# Designing a minibinder for a WGR domain-containing protein

Our target is a WGR domain-containing protein from Chromatiaceae.

The target sequence: MYSWIQTEKSLYYQAHLIKDLFGDWTLVSSWGSIDARRGRVRTTGVSSYEAGLERIKAIDRRRRQHGYQCVQGLSTSPTGEKRR

The starting minibinder: SLEELILARALEDFRISIEAAEEEEIGESIAGILIENGVPPVDGKREARMLMKLYDAGEIDKDTLAELAHEYLKGYRAQ

In silico complex, binder last:
Amino acid sequence: MYSWIQTEKSLYYQAHLIKDLFGDWTLVSSWGSIDARRGRVRTTGVSSYEAGLERIKAIDRRRRQHGYQCVQGLSTSPTGEKRR
Amino acid sequence: SLEELILARALEDFRISIEAAEEEEIGESIAGILIENGVPPVDGKREARMLMKLYDAGEIDKDTLAELAHEYLKGYRAQ
């Protein structure tokens, strides 16, 4: 599960790679408002797990450009921090 | 009233998706919200495509996109 939050707008985006019932890789994306607890979900097929990861990396680049922070998944923001 | 609640909720859904979805997800979300609120699928998809053309061309902004989708739904349900 990969998650991004835009704190000022109270918005979230999530992406998840799963195998469907037919053994095909799918990207499940969801977005919405944290405050309103309302959102939508989309499912789309991807050709491989690696293709799905490349889509998620592209999402991460766009989300960071729009003030989102990755709070789960691709981010180097570990729960415990990288203490030196 | 119930109708006012339905329309207010739909407007919120339009605004959330327009702001929070990836660009390729916005049009589908608009169509989905219209269809979920009683617009026939062919009509909902057609309206969403028309609005996205205006948006992608820069003729309307995100706020206007939400408002026009909401006004379409409101007009449809008033019939």

Nothing here is measured experimentally; the structures and the binding effects are all computational predictions.

## Arg9→Phe + Glu36→Gly

Our model estimates that Arg9→Phe + Glu36→Gly greatly diminishes binding relative to the starting binder, our first incumbent. Binder Arg9, in helix 1, rests against target Arg38 despite their like charges, and binder Glu36, in helix 2, forms a salt bridge with target Arg40.

Neither replacement keeps a steady contact, and binder Ser17 also loses its hydrogen bond to target Trp31. These losses may outweigh any relief from charge repulsion.

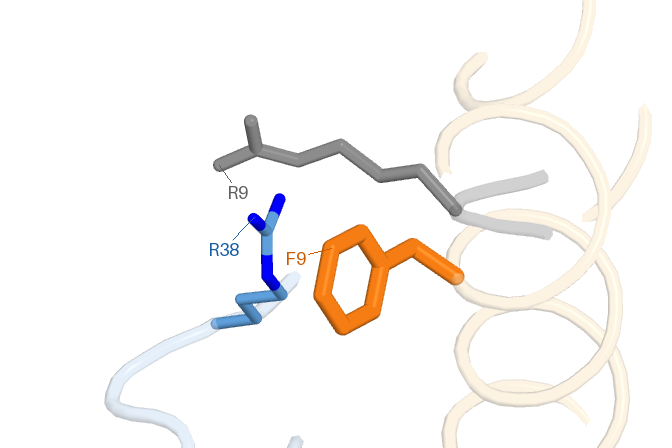
Arg9→Phe beside target Arg38, with the old side chain in gray, the new one in orange and the target in blue. The close-ups each come from a single predicted structure, whose polar contacts are dashed; the text follows the consensus of the predictions, so the two can differ.

## Glu25→Lys + Glu28→Lys

Now take the binder carrying Glu25→Lys + Glu28→Lys, which is predicted to underperform the incumbent by a wide margin. In helix 2, binder Glu25 hydrogen-bonds to target Tyr13 and Ser29, while binder Glu28 pairs with target Arg42.

With two lysines, the model cannot place the binder with confidence. Positive charge plausibly suits the neighborhood of an arginine poorly, but we cannot separate the two mutations.

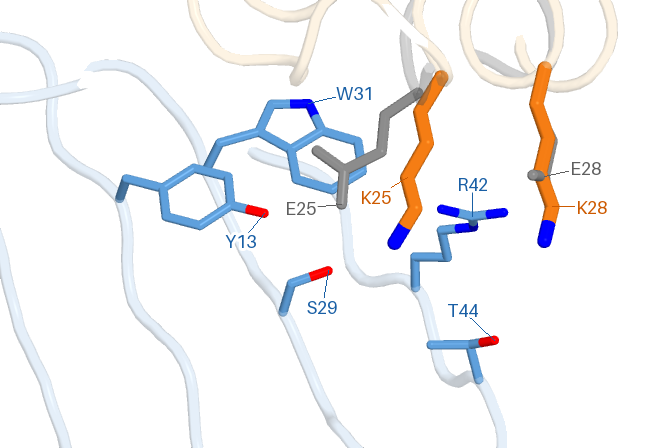
Glu25→Lys + Glu28→Lys laid onto the incumbent's pose, near target Tyr13, Ser29, Trp31 and Arg42.

## Ile33→Trp

Ile33→Trp seems to diminish predicted affinity sharply. Binder Ile33, in helix 2, lies against target Arg40, whereas the larger tryptophan only grazes it. Binder Glu12 also loses its salt bridge to target Arg38. A bigger side chain, then, need not make more contact.

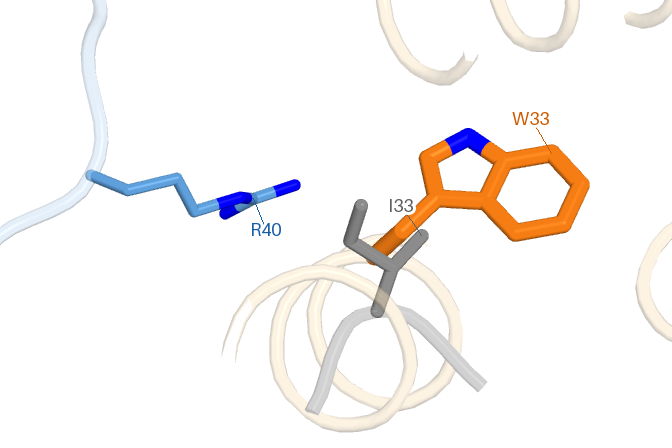
Ile33→Trp beside target Arg40.

## Ser17→Ala + Glu19→Asp

Think of Ser17→Ala + Glu19→Asp as a large downgrade to modelled binding. Both sit in helix 1. Aspartate preserves binder Glu19's salt bridge to target Lys9 and its contact with target Leu11, though it no longer packs against the lysine. Alanine gives up binder Ser17's hydrogen bond to target Trp31. Either loss could matter.

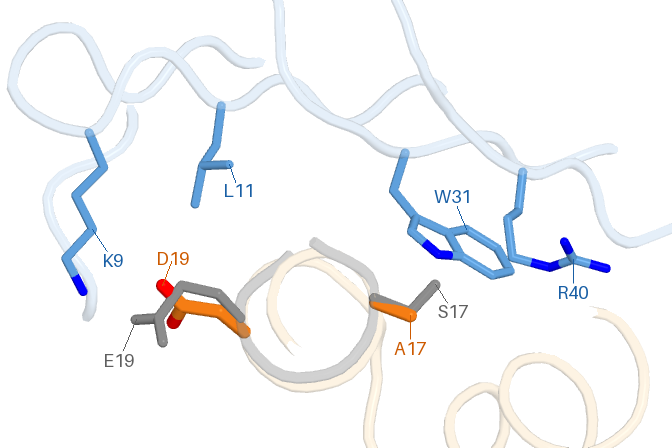
Ser17→Ala + Glu19→Asp with target Lys9, Leu11, Trp31 and Arg40.

## Ala20→Trp

Our model estimates that Ala20→Trp severely weakens binding. Binder Ala20, at the end of helix 1, nestles against target Leu11 and Trp31, and its backbone hydrogen-bonds to target Arg63. With tryptophan, no reliable complex emerges. A space that suits a methyl group probably cannot hold an indole ring.

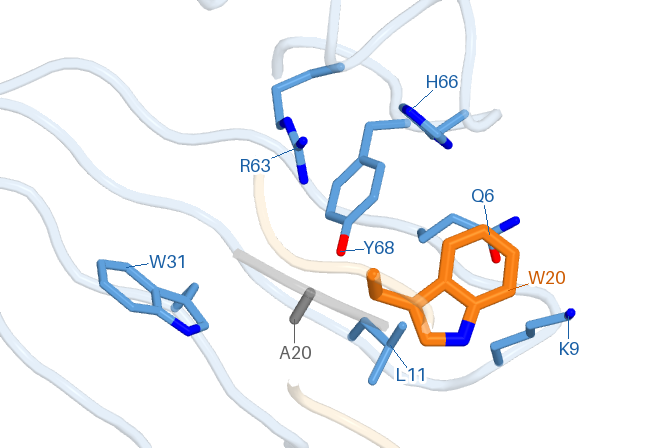
Ala20→Trp among target Leu11, Trp31, Arg63 and Tyr68.

## Gly44→Ala

Next comes the binder carrying Gly44→Ala, which is predicted to bind less well than the incumbent. This position is in helix 3, and neither residue steadily touches the target. The hydrogen bond from binder Ser17 to target Trp31 disappears, but local contacts do not explain the result.

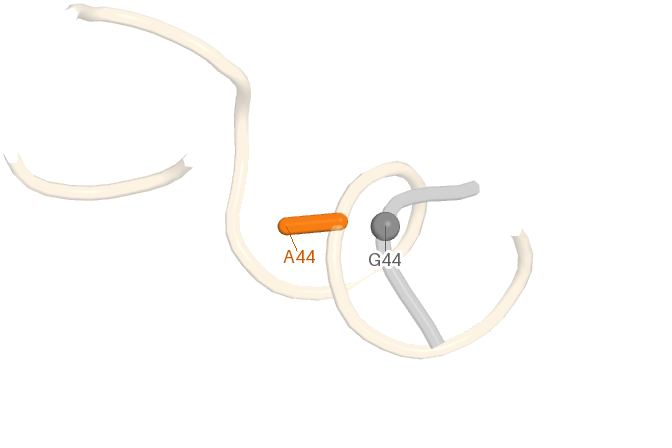
Gly44→Ala, with no target residue close enough to draw.

## Glu28→Trp + Gly32→Thr

Glu28→Trp + Gly32→Thr seems to enhance predicted affinity, and this design becomes the incumbent. In helix 2, binder position 28 trades its salt bridge with target Arg42 for packing against both that arginine and target Trp31. A broad indole suits aromatic and positively charged neighbors, which may explain the gain.

Binder Thr32, like the glycine before it, only brushes target Arg40. Elsewhere, binder Asp13 gains a salt bridge to that arginine, and binder Glu19 stops packing against target Lys9. Both mutations go forward, and this comparison alone cannot divide the credit.

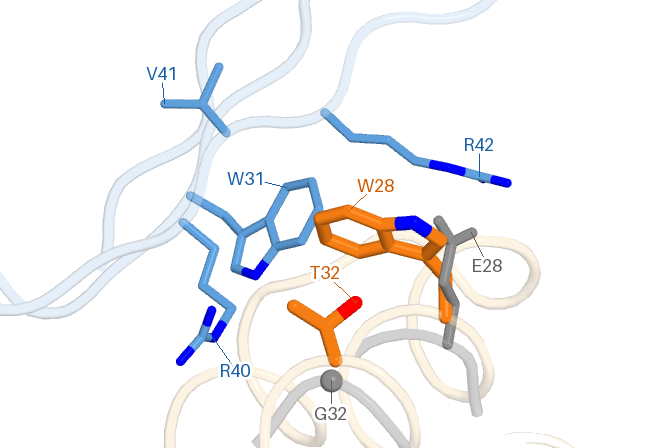
Glu28→Trp + Gly32→Thr with target Trp31, Arg40, Val41 and Arg42.

## Glu19→Trp + Glu22→Trp

Think of Glu19→Trp + Glu22→Trp as a major downgrade to expected binding. Binder Glu19 pairs with target Lys9. Binder Glu22, in the loop after helix 1, bridges target Arg62 and Arg63 while lying against target Tyr13 and Ile59.

The double mutant finds no convincing placement. Tryptophans cannot make those salt bridges, and their bulk may add to the problem.

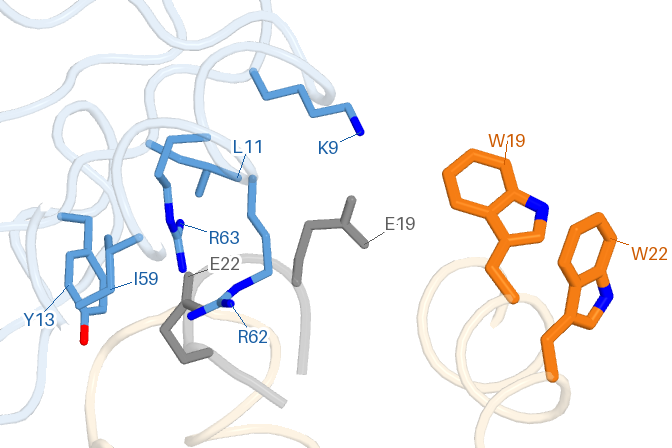
Glu19→Trp + Glu22→Trp laid onto the incumbent's pose, near target Lys9, Tyr13, Arg62 and Arg63.

## Ser17→Gly

Our model estimates that Ser17→Gly boosts binding, so it joins Trp28 and Thr32 in the new incumbent. Serine hydrogen-bonds to target Trp31, and glycine keeps a bond to that residue through its backbone.

New hydrogen bonds appear in helix 2, linking the backbone of binder Glu24 to target Arg42, binder Trp28 to the backbone of target Val41, and binder Ser29 to target Trp31. In exchange, binder Glu12 stops packing against target Arg38, and binder Asp13 loses its bridge to target Arg40. Removing the side chain may let the helices settle more snugly around target Trp31.

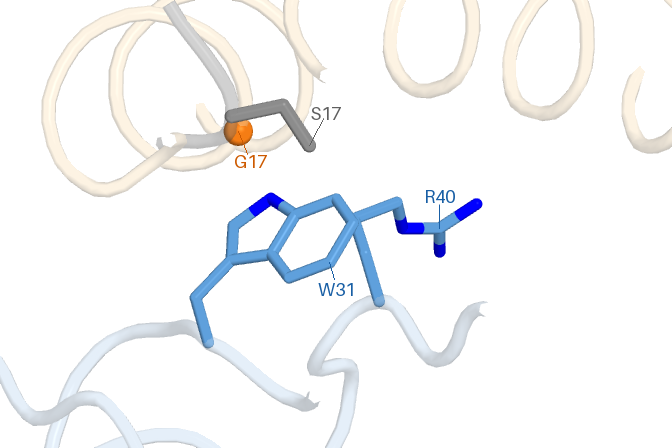
Ser17→Gly beside target Trp31 and Arg40.

## Arg9→Trp + Ala21→Phe

Now we have the binder carrying Arg9→Trp + Ala21→Phe, which falls far below the incumbent in predicted binding. Binder Arg9 leans on target Arg38. In the loop, binder Ala21 touches target Trp31 and makes a backbone hydrogen bond to target Arg63.

The mutant's binding arrangement is uncertain. Crowding at the loop is a reasonable guess, though losing the arginine could contribute.

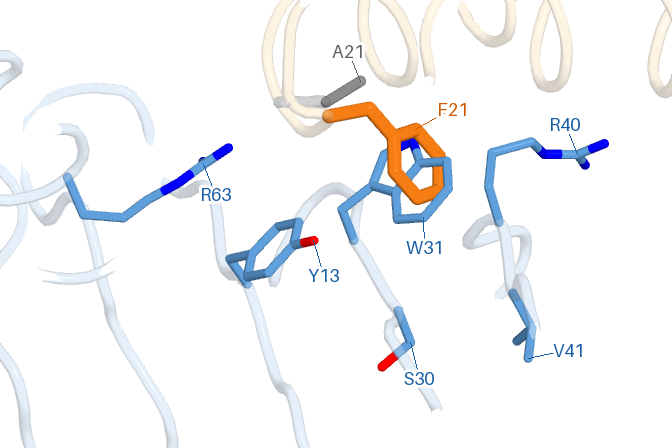
Ala21→Phe laid onto the incumbent's pose, near target Tyr13, Trp31 and Arg63.

## Trp28→Phe + Glu36→Tyr

Trp28→Phe + Glu36→Tyr seems to reduce computed affinity greatly. Phenylalanine packs against target Trp31, Val41 and Arg42, but it lacks the indole NH, and the hydrogen bond to the valine's backbone goes.

Tyrosine replaces binder Glu36's salt bridge to target Arg40 with no lasting contact, and binder Ser29 stops packing against that arginine. Each mutation removes a polar interaction, so both may cost something.

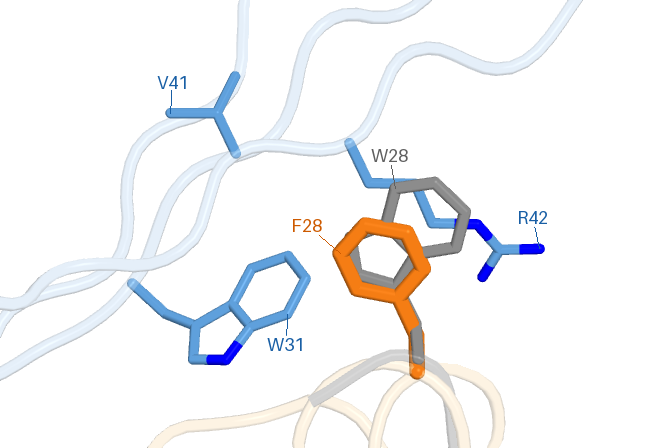
Trp28→Phe with target Trp31, Val41 and Arg42.

## Asp13→Gly + Ser29→Lys

Think of Asp13→Gly + Ser29→Lys as a steep downgrade to predicted binding. Binder Asp13 pairs with target Arg38, while binder Ser29 hydrogen-bonds to target Trp31 and rests on target Arg40.

We get no trustworthy complex for the mutant. Glycine removes an acid and may loosen helix 1, while lysine would put a long, positive side chain beside an arginine.

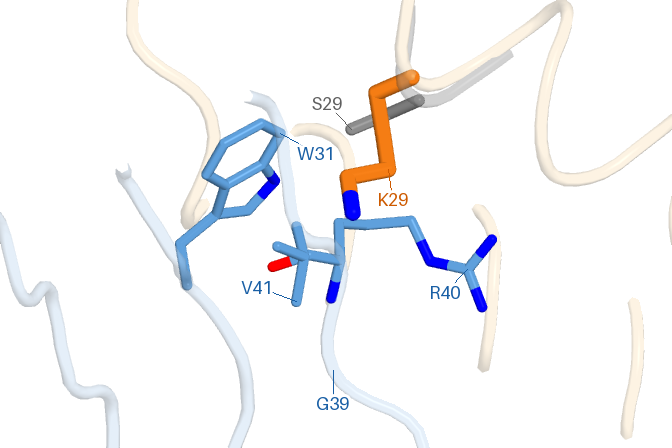
Ser29→Lys laid onto the incumbent's pose, near target Trp31, Arg40 and Val41.

## Trp28→Glu

Our model estimates that Trp28→Glu, restoring the starting residue, strongly diminishes binding. Glutamate touches target Arg42 without recovering the original salt bridge, and it loses both the packing against target Trp31 and the bond to target Val41. Binder Glu24 and Ser29 lose hydrogen bonds too, and binder Ala20 comes off target Leu11.

Because binder Thr32 and Gly17 stay put, this design isolates the tryptophan. It matters in its own right, perhaps by steadying neighboring contacts.

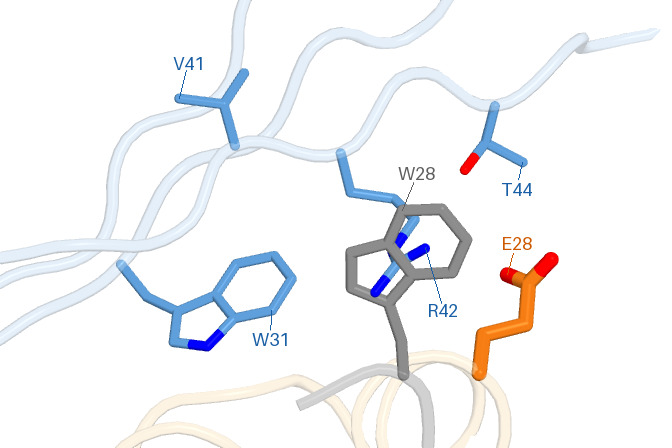
Trp28→Glu with target Trp31, Val41 and Arg42.

## Glu22→Ala

Consider the binder carrying Glu22→Ala, which is expected to bind far less well than the incumbent. Alanine still touches target Tyr13, but gives up the contact with target Ile59 and the salt bridges to target Arg62 and Arg63.

Binder Ala20 gains a contact with target Gly32, yet binder Gly17, Glu24 and Trp28 all lose hydrogen bonds. This suggests that the loop glutamate anchors the wider interface.

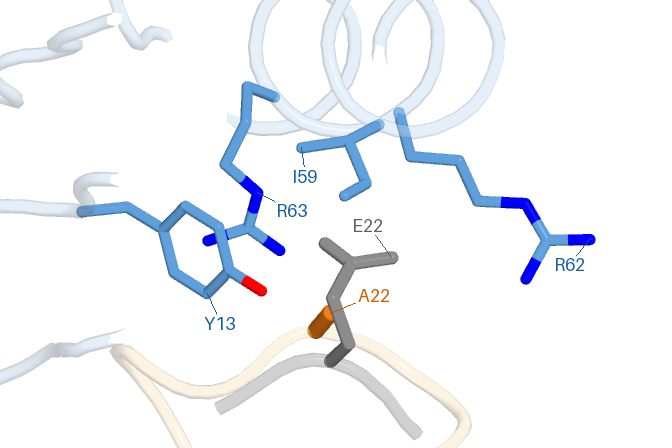
Ala replacing Glu22 among target Tyr13, Ile59, Arg62 and Arg63.

## Glu25→Ile + Thr32→Gln

Glu25→Ile + Thr32→Gln seems to cut modelled affinity drastically. Binder Glu25 hydrogen-bonds to target Tyr13 and Ser29, and in this incumbent binder Thr32 hydrogen-bonds to target Arg40.

The mutant cannot be positioned reliably. Isoleucine's side chain makes no hydrogen bonds, which is a likely cost, and the longer glutamine may also fit poorly.

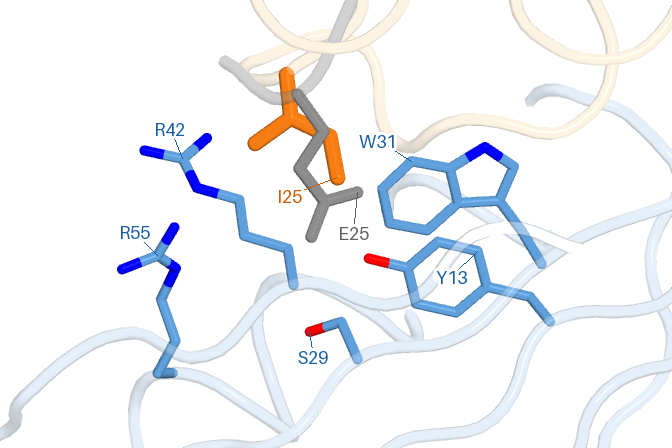
Glu25→Ile with target Tyr13, Ser29 and Trp31.

## Ala21→Leu + Glu25→Arg

Think of Ala21→Leu + Glu25→Arg as a heavy downgrade to computed binding. Both original binder residues lie against target Trp31, and the mutant yields no dependable arrangement.

Leucine may crowd the loop, while arginine reverses the charge of the group that bonds to target Tyr13 and Ser29. Every replacement at these two positions comes with another mutation, so their individual roles remain inferences.

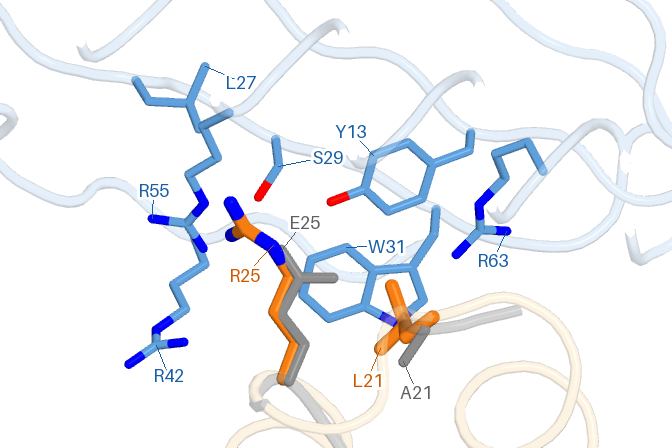
Ala21→Leu + Glu25→Arg laid onto the incumbent's pose, near target Tyr13, Ser29, Trp31 and Arg63.

## Glu22→Leu + Glu36→Arg

Our model estimates that Glu22→Leu + Glu36→Arg greatly weakens binding. The two binder glutamates supply salt bridges, Glu22 to target Arg62 and Arg63 and Glu36 to target Arg40. Leucine removes one charge, arginine reverses the other, and the model is unsure where the binder sits. That fits a preference for acids opposite these arginines.

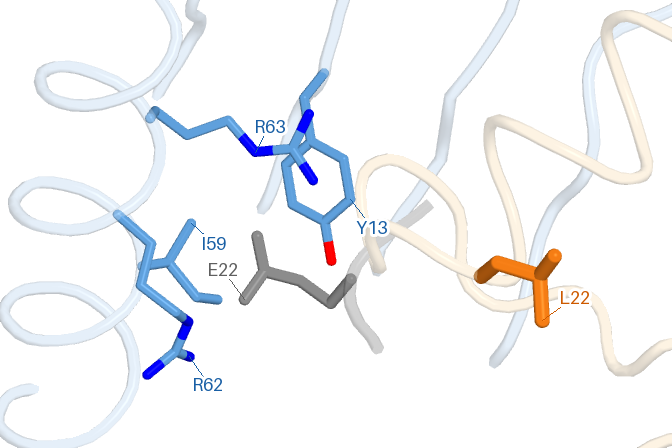
Glu22→Leu laid onto the incumbent's pose, near target Tyr13, Ile59, Arg62 and Arg63.

## Ser17→Gly + Glu28→Trp + Gly32→Thr

Our best design overall carries Ser17→Gly + Glu28→Trp + Gly32→Thr. It is predicted to bind better than the starting binder, and its interface is modelled with confidence.

Its sequence: SLEELILARALEDFRIGIEAAEEEEIGWSIATILIENGVPPVDGKREARMLMKLYDAGEIDKDTLAELAHEYLKGYRAQ

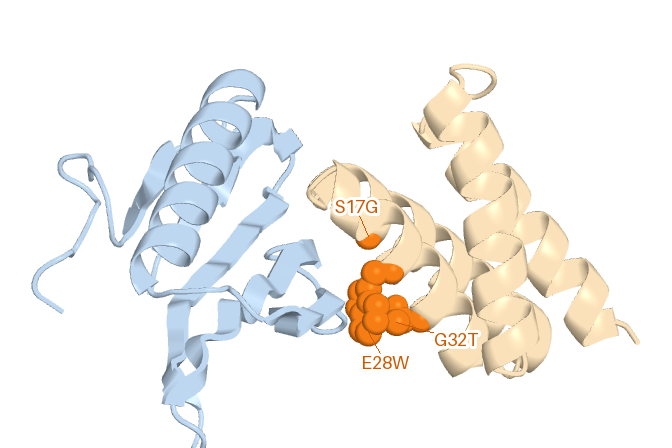
The whole final complex, with the target in pale blue, the binder in pale orange and the side chains that differ from the start as orange spheres.

So what does this target want? The predictions favor a binder whose first two helices and connecting loop fit closely around target Trp31 and offer acids to the surrounding basic residues. Single mutations give the clearest guidance: on the binder, they favor Trp28 for packing and a hydrogen bond, Glu22 for bridging target Arg62 and Arg63, small Gly17 and Ala20, and isoleucine over tryptophan at position 33.

Paired mutations give less certain support for keeping binder Glu25 as a hydrogen-bond acceptor, and binder Asp13, Glu19 and Glu36 opposite target Arg38, Lys9 and Arg40, respectively. They are also consistent with a small residue at binder position 21 and compact polar ones at 29 and 32.

The predictions disfavor stripping or reversing those acids, adding bulk at binder positions 20 and 21, and replacing binder Gly44 with alanine, even though it makes no steady target contact. Among the designs tried, trading a salt bridge for an aromatic ring is favored only at binder position 28, where tryptophan can both pack and hydrogen-bond.